# Interface edits in a nanobody against a KTSC domain-containing protein

A glutamate in a loop was the only acidic residue at the site examined on the target, a KTSC domain-containing protein from Thermomonosporaceae. The site also took in a short helical stretch and strand segments bearing aromatic residues and arginines.

Target sequence: MVLTPISSSHLLAAGYDSTTRTLSVQFKGGEIYQYFEVPGSIYEEMVRAQPHPWSAVNRTLRAGYAYRRLS

Starting nanobody (VHH), 125 residues: QVQLVESGGGSVQAGGSLRLSCAASGRTSSIKYMAWFRQAPGKERENVAVIRVKSGGAYYAESVKGRFTISRDNAKNTVYLQMNSLKPEDTAVYYCAARDLGWGDFTNPRVYQYWGQGTQVTVSS

In silico complex, binder last:
């Protein structure tokens, strides 16, 4: 899992693994969540939406995809 | 309605292996995820592994990654947990669970609608 720093009021970092179609996000509090079976276009939307990447996608992710907290 | 029946539990020495089975019956066509949970005495029930029924995608708790494998057969009515390199810390009642939602936190036991009765796994040192 590779996380890249991102400009955001909510996130420290995010990353996308196209092989597993897994989106990972790290929040400012240190928590890491993984969202599964996510199209790469959602990650691209996050990156394009800086400095508001989480606001751009969070409703879609929480309502449409399975996820877990890693930490 | 869905019924789940676990089997394959037992006692084994540390380093050994066991294979758990979970047979599903009833209206299984709506099931999106199946999972194994475990509960040791005095502890909360915790997720061990999850399998996405349609794709076969598998997810594991960090404590079992590399040692346990969740799988299902081609008939799609039975899910397995192959448990290798067992440790005394793996001692627990193991539960099979199923859910019909394709989104949300699949490690949270509260989001699963169907549960088996549990099967005891005991790992002695």
């Amino acid at each position: 899992m590779v996380l890249t720093p991102i400009s955001s009021s909510h996130l420290l970092a995010a990353g996308y693994d196209s092989t597993t179609r897994t989106l990972s996000v790290q929040f400012k509090g240190g928590e890491i969540y993984q969202y599964f079976e996510v199209p790469g276009s959602i990650y691209e939307e996050m990156v394009r939406a800086q400095p508001h990447p989480w606001s751009a996608v969070n409703r879609t992710l929480r309502a449409g995809y399975a996820y877990r907290r890693l930490s | 309605q869905v019924q789940l029946v676990e089997s394959g539990g037992g006692s084994v020495q540390a380093g050994g292996s066991l294979r758990l089975s979970c047979a599903a019956s009833g209206r299984t066509s709506s099931i999106k995820y199946m999972a194994w949970f475990r509960q040791a005495p005095g502890k909360e029930r915790e997720n061990v592994a999850v399998i996405r029924v349609k794709s076969g995608g598998a997810y594991y708790a960090e404590s079992v990654k590399g040692r346990f494998t969740i799988s299902r057969d081609n008939a799609k009515n039975t899910v397995y947990l192959q448990m290798n390199s067992l440790k005394p810390e793996d001692t627990a009642v193991y539960y099979c669970a199923a859910r019909d939602l394709g989104w949300g936190d699949f490690t949270n036991p509260r989001v699963y609608q169907y549960w088996g009765q549990g099967t005891q796994v005991t790992v002695s040192s």

Numbering ran sequentially along each chain and followed no antibody scheme. All structures and outcomes were computed predictions, and none was confirmed by experiment. A script made each candidate from the running best, initially the starting design, which could not be placed reliably on the target.

(1) With G104D, D105V and F106Y in CDR3, the binder's predicted affinity for the target fell. The edits replaced a flexible glycine, moved an acidic side chain one position earlier and added a hydroxyl to an aromatic ring. Neither design had a dependable pose, so contacts could not explain the loss.

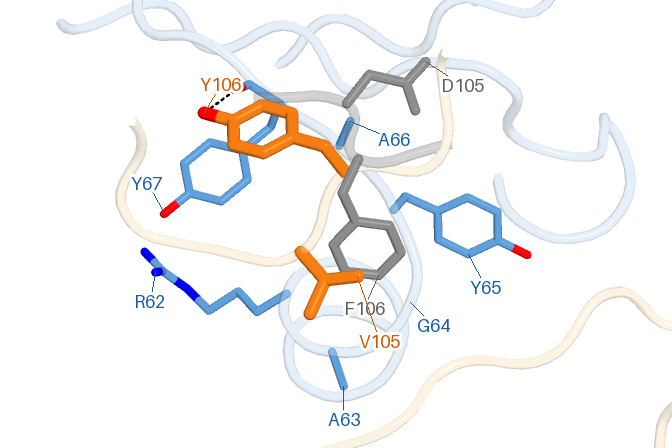
Binder edits F106Y and D105V near target R62 to Y67, with the old binder laid onto the new pose, old side chains in gray, new ones in orange and target residues in blue. Here and below, any dashes link polar atoms that lie close in one sampled model; the text counts only contacts that most of the models share.

(2) W103F, D105W and F106W rendered the binder less potent in predicted binding. They shrank one CDR3 ring and placed two bulky tryptophans side by side, one in place of an acid. The added aromatic surface produced no settled pose, and the effects of the edits could not be separated.

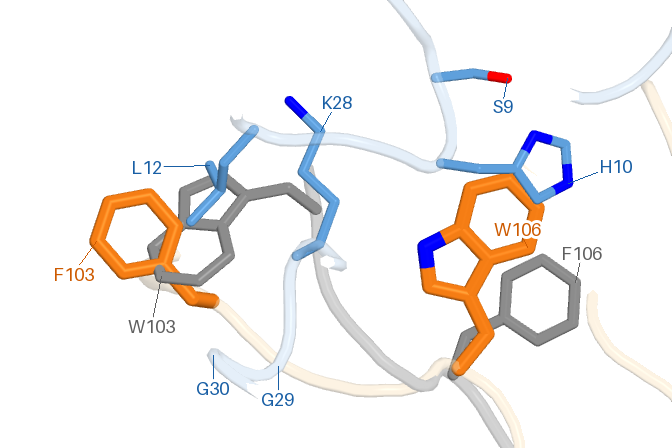
Binder edits F106W and W103F near target S9, H10, L12 and K28 to G30, with the old binder laid onto the new pose.

(3) Once G104V, D105E and F106I were made, the binder was expected to grip the target more loosely than the running best did. Valine and isoleucine branch close to the backbone and may have restricted CDR3, while glutamate kept the negative charge. The pose remained too uncertain to check that reading.

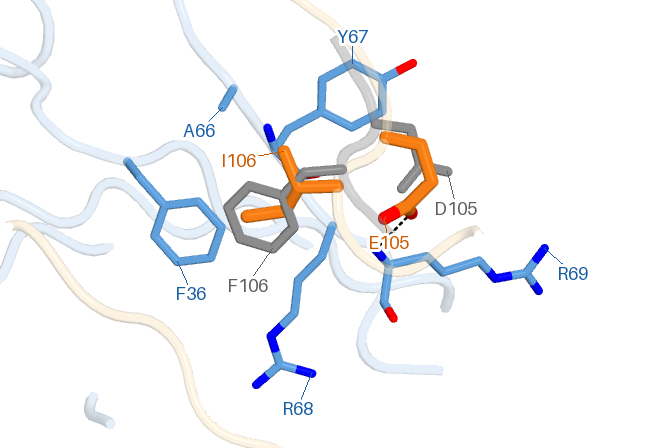
Binder edits F106I and D105E with target F36 and A66 to R69.

(4) When the binder carried W103Y, its predicted affinity held about steady. Tyrosine kept an aromatic ring at this CDR3 position, though a smaller one. With neither design reliably docked, the result said little about which ring the target preferred, and the edit was not kept.

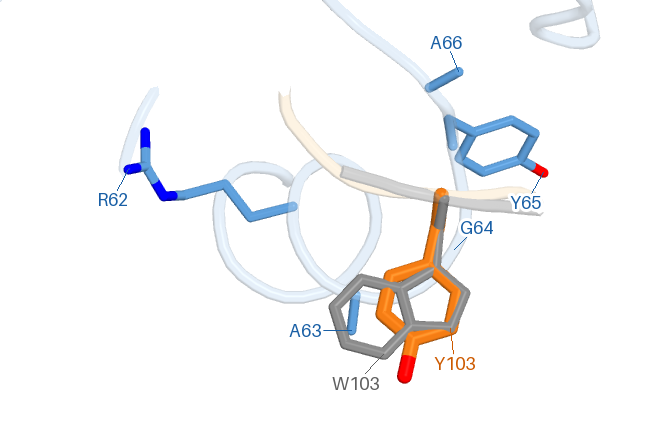
Binder edit W103Y with target R62 to A66.

(5) Y59K rendered the binder less potent in modelled binding. A flexible, positively charged side chain replaced an aromatic ring in CDR2. No trustworthy contacts were available to distinguish the cost of losing the ring from that of adding the charge.

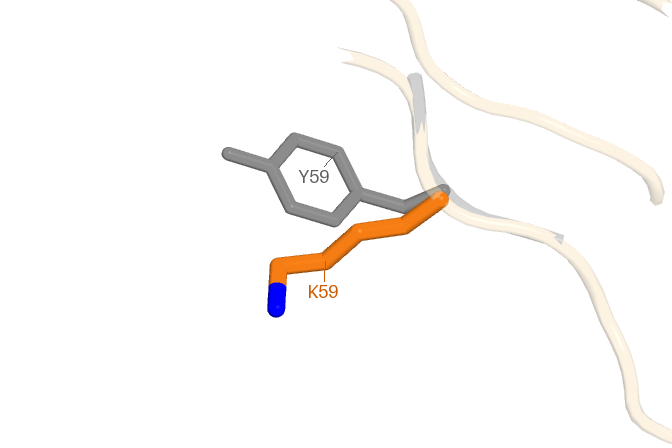
Binder edit Y59K, with the old binder laid onto the new pose and no target residue near enough to draw.

(6) Once D105T was made, the binder was predicted to hold the target more loosely than the running best did. Threonine removed a negative charge from CDR3 while staying small and polar. The binder's placement was unresolved before and after, leaving the cause open.

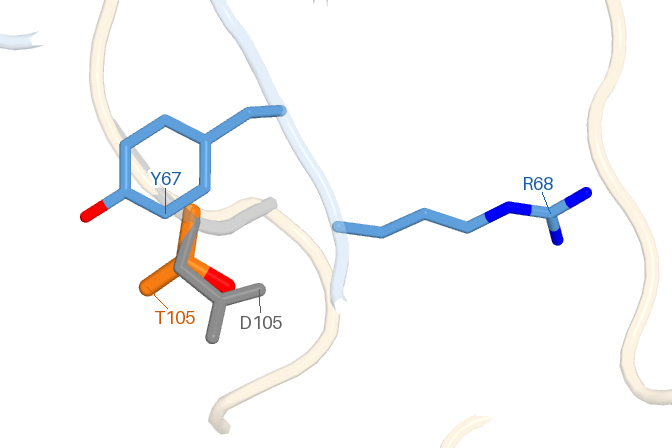
Binder edit D105T with target Y67 and R68.

(7) With Y59W in place, the binder's computed affinity stayed about level. The original CDR2 tyrosine had no assignable partner, whereas the tryptophan rested against target F36, a strand residue. Two aromatic side chains can bury each other's nonpolar surface, but this pairing brought no clear gain and was not carried forward.

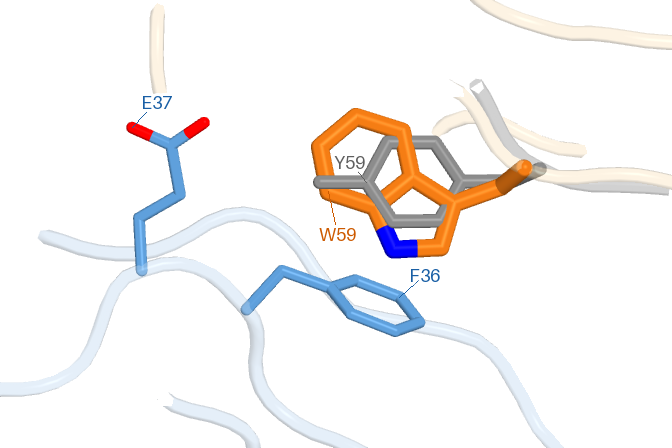
Binder edit Y59W with target F36 and E37.

(8) G104S left the binder with lower predicted binding potency. Glycine adopts backbone angles that other residues find costly, so even a small serine may have hindered CDR3. That inference fitted the losses in candidates 1 and 3, although none of these designs gave a firm pose.

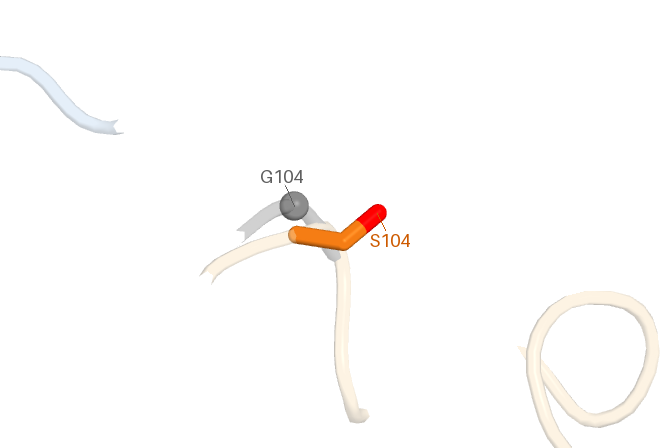
Binder edit G104S, with the old binder laid onto the new pose and no target residue within drawing range.

(9) Once D105I was made, the binder's modelled grip was looser than that of the running best. Hydrophobic isoleucine, like polar threonine, was a poorer occupant of this CDR3 position than aspartate. Both removed the charge and added a branch near the backbone, and without a reliable pose either could have been responsible.

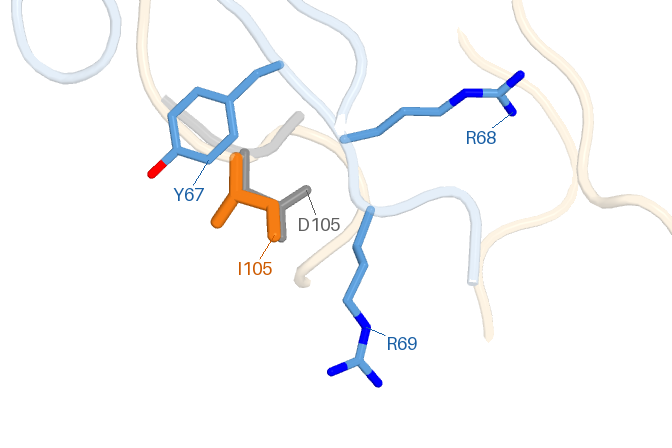
Binder edit D105I with target Y67, R68 and R69.

(10) When the binder carried Y59E, its predicted affinity was about unchanged, and the edit was dropped. The pose was still undetermined. Because this CDR2 position tolerated both glutamate and tryptophan, the earlier loss with lysine seemed more likely to reflect its positive charge than the missing ring.

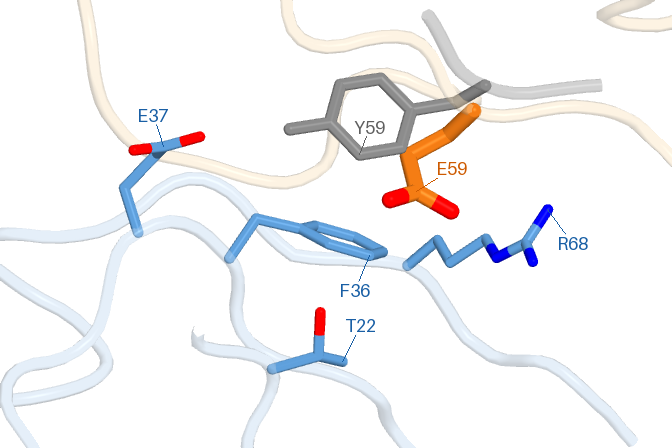
Binder edit Y59E with target T22, F36, E37 and R68.

(11) S55T, Y59K and F106L together rendered the binder less potent in predicted binding. CDR2 gained a methyl group and a positive charge, while CDR3 exchanged a ring for an aliphatic side chain. No contacts could be assigned. Y59K had been unfavorable alone and may have contributed here.

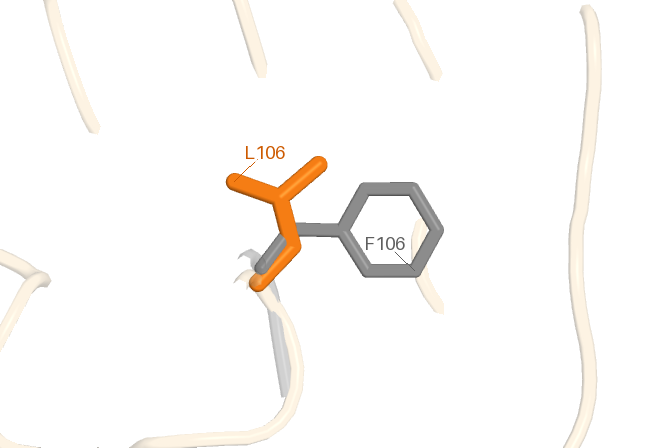
Binder edit F106L, with the old binder laid onto the new pose and no target residue close enough to show.

(12) Once Y33T in CDR1 and G104K and F106V in CDR3 were made, the binder was expected to grip more loosely than the running best did. The candidate lost two rings and the glycine at position 104, but its uncertain placement offered no structural explanation. The starting design remained the running best.

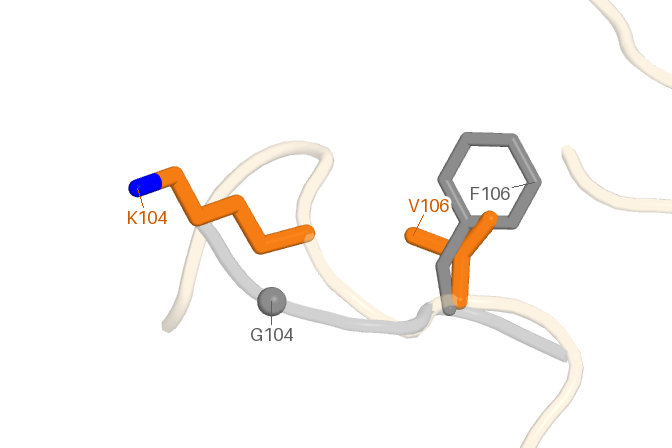
Binder edits F106V and G104K, with the old binder laid onto the new pose and no target residue near enough to draw.

(13) With R52L in CDR2, the binder's predicted affinity rose sharply, and the candidate became the running best. The arginine design had lacked a settled pose, whereas the leucine lay against target E37, the loop glutamate. A glutamate offers nonpolar methylene groups as well as a charged tip. The compact leucine plausibly fitted beside it more easily than a long arginine, which is costly to strip of water, although this contact alone did not explain the size of the gain.

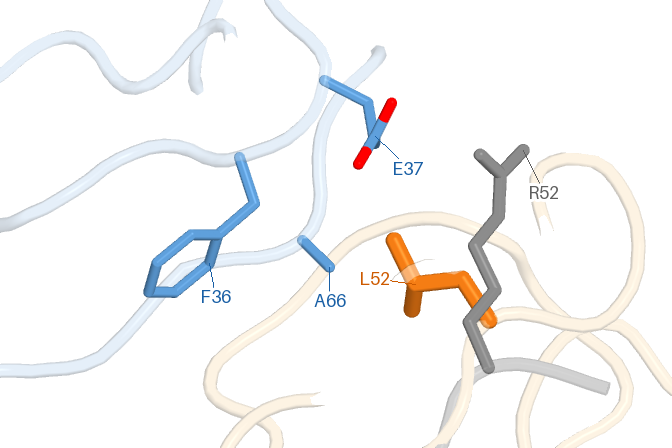
Binder edit R52L with target F36, E37 and A66.

(14) G57N rendered the binder more potent in predicted binding and was carried forward with R52L. The CDR2 glycine had made no consistent contact, while the asparagine formed a hydrogen bond to target E37. An amide is a good donor for a carboxylate and adds no charge. Binder Y59 lost its own hydrogen bond to target E37, so the exchange of partners appeared to be favorable on balance.

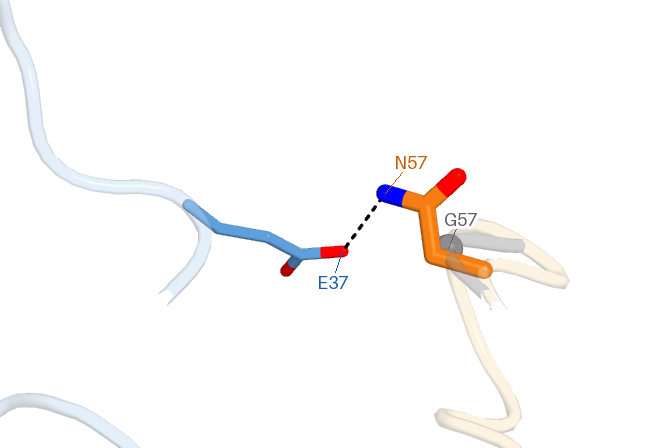
Binder edit G57N with target E37.

(15) Once D105T was made in this new background, the binder was predicted to grip far more loosely than the running best did. Aspartate and threonine both lay against target Y67 in a strand, and binder F106 gained contact with that tyrosine too. The contacts therefore did not account for the large loss. Together with candidates 6 and 9, the result suggested that the charge or shape of aspartate mattered, perhaps for the conformation of CDR3.

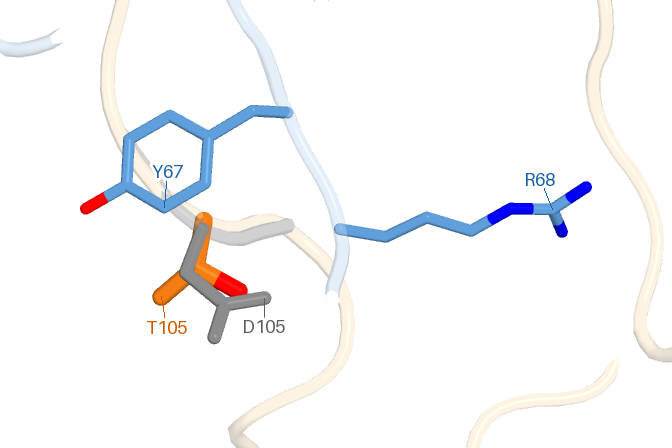
Binder edit D105T beside target Y67 and R68.

(16) When the binder carried S55R, its computed affinity fell. The CDR2 serine had formed a hydrogen bond to target E37. The arginine did not pair with that acid and instead sat close to the positively charged target R21. The lost bond and the repulsion between like charges probably both contributed.

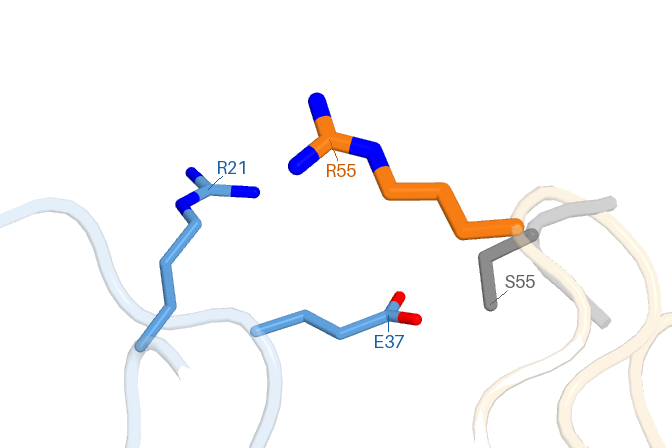
Binder edit S55R with target R21 and E37.

(17) L101K, F106I and T107D in CDR3 rendered the binder more potent in modelled binding, and all three entered the running best. Binder T107 had simply rested against target R68, whereas D107 kept that contact and added a salt bridge. Binder N47 in the framework also gained a hydrogen bond to the same arginine. Binder I106 lost the phenylalanine's contact with target A66 but retained the packing against target F36 and R68 and the backbone hydrogen bond with target Y67. Neither residue at binder position 101 touched the target consistently. The new charge pair was the most plausible source of the gain, but no candidate isolated it.

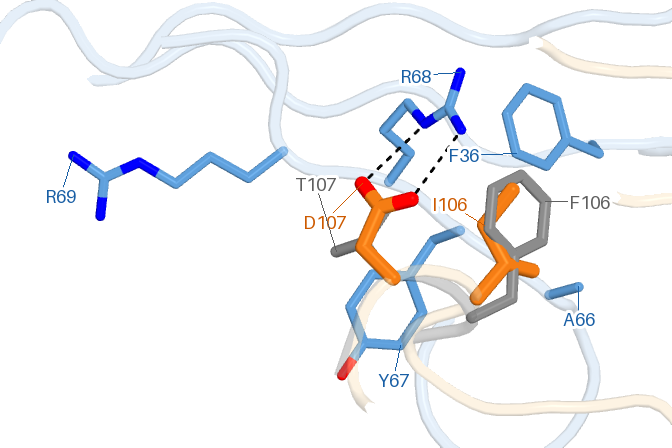
Binder edits F106I and T107D with target F36 and A66 to R69.

(18) Once S55D, G102R and D107Y were made, the binder was expected to hold the target far more loosely than the running best did. In CDR2, D55 replaced the serine's hydrogen bond with a negative charge pressed against target E37, and binder N57 lost its bond to that glutamate. In CDR3, Y107 still touched target R68 but gave up the salt bridge. Binder N47 lost its bond to that arginine, and binder K65 brought a like charge near it. Binder R102 kept the glycine's backbone bond with target A66 and added a salt bridge to target E37, hydrogen bonds to the backbone of target E37 and G64, and packing against target Y65. Poorer charge matching elsewhere probably outweighed these additions, though the separate effects were unknown.

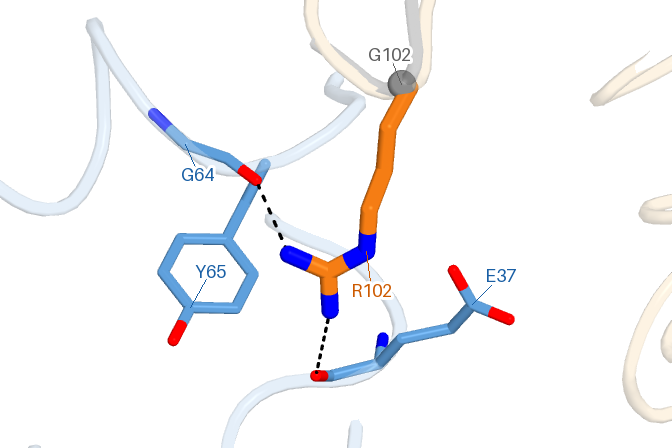
Binder edit G102R with target E37, G64 and Y65.

(19) With L52R, N57G and W103Y, the binder's predicted affinity fell steeply. The restored R52 lay against target E37, as leucine had, and added a salt bridge, while G57 lost the asparagine's hydrogen bond to that residue. In CDR3, Y103 covered target A63, G64 and Y65 as the tryptophan had, and binder Y33 gained contact with target A66. Reversing two favorable CDR2 edits was the likeliest cause, although W103Y had been tested alone only in the poorly docked starting design. A salt bridge to target E37 was evidently not enough to compensate.

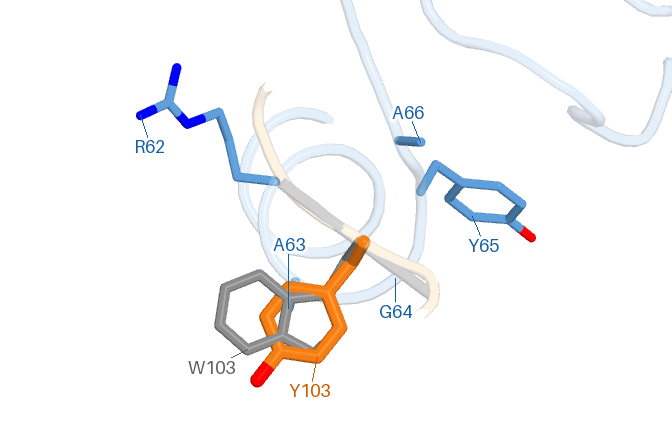
Binder edit W103Y beside target R62 to A66.

The best design overall was candidate 17, which carried R52L, G57N, L101K, F106I and T107D. It was predicted to bind far better than the starting design, and its interface was modelled with confidence.

Final sequence: QVQLVESGGGSVQAGGSLRLSCAASGRTSSIKYMAWFRQAPGKERENVAVILVKSGNAYYAESVKGRFTISRDNAKNTVYLQMNSLKPEDTAVYYCAARDKGWGDIDNPRVYQYWGQGTQVTVSS

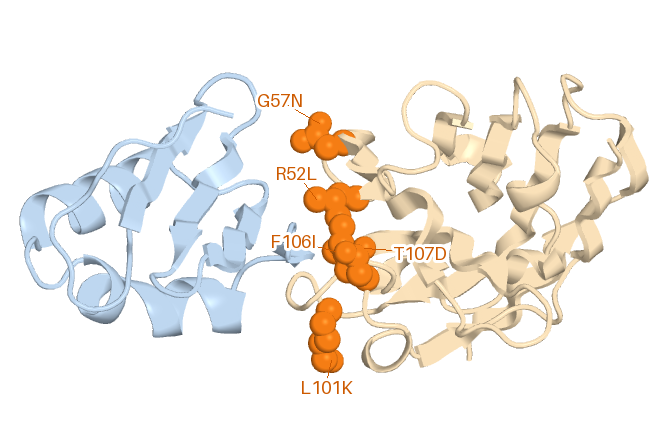
The whole final complex, with the target in pale blue, the binder in pale orange and the side chains that differ from the start as orange spheres.

Around target E37, the predictions favored compact, uncharged CDR2 side chains: leucine at binder position 52 for packing, with serine at 55 and asparagine at 57 for hydrogen bonds. Binder Y59 added an aromatic contact with target F36, although the need for that ring was not established. Target R68 was met by an opposite charge, aspartate at binder position 107, supported by hydrogen bonds from framework N47 and the backbone of binder Y60.

The favored CDR3 paired with the target backbone, binder G102 bonding to target A66, G104 to target Y65 and Y67, and I106 to target Y67. Its side chains supplied an aromatic W103 over target A63 to Y65, an aspartate at 105 against target Y67, and a hydrophobic residue at 106 against target F36 and R68.

The predictions disfavored arginine at binder positions 52 and 55 and threonine at 105, along with lysine at 59, serine at 104 and isoleucine at 105 in the starting background. On the weaker evidence of combined edits, they also argued against placing an acid beside target E37 or removing the one paired with target R68.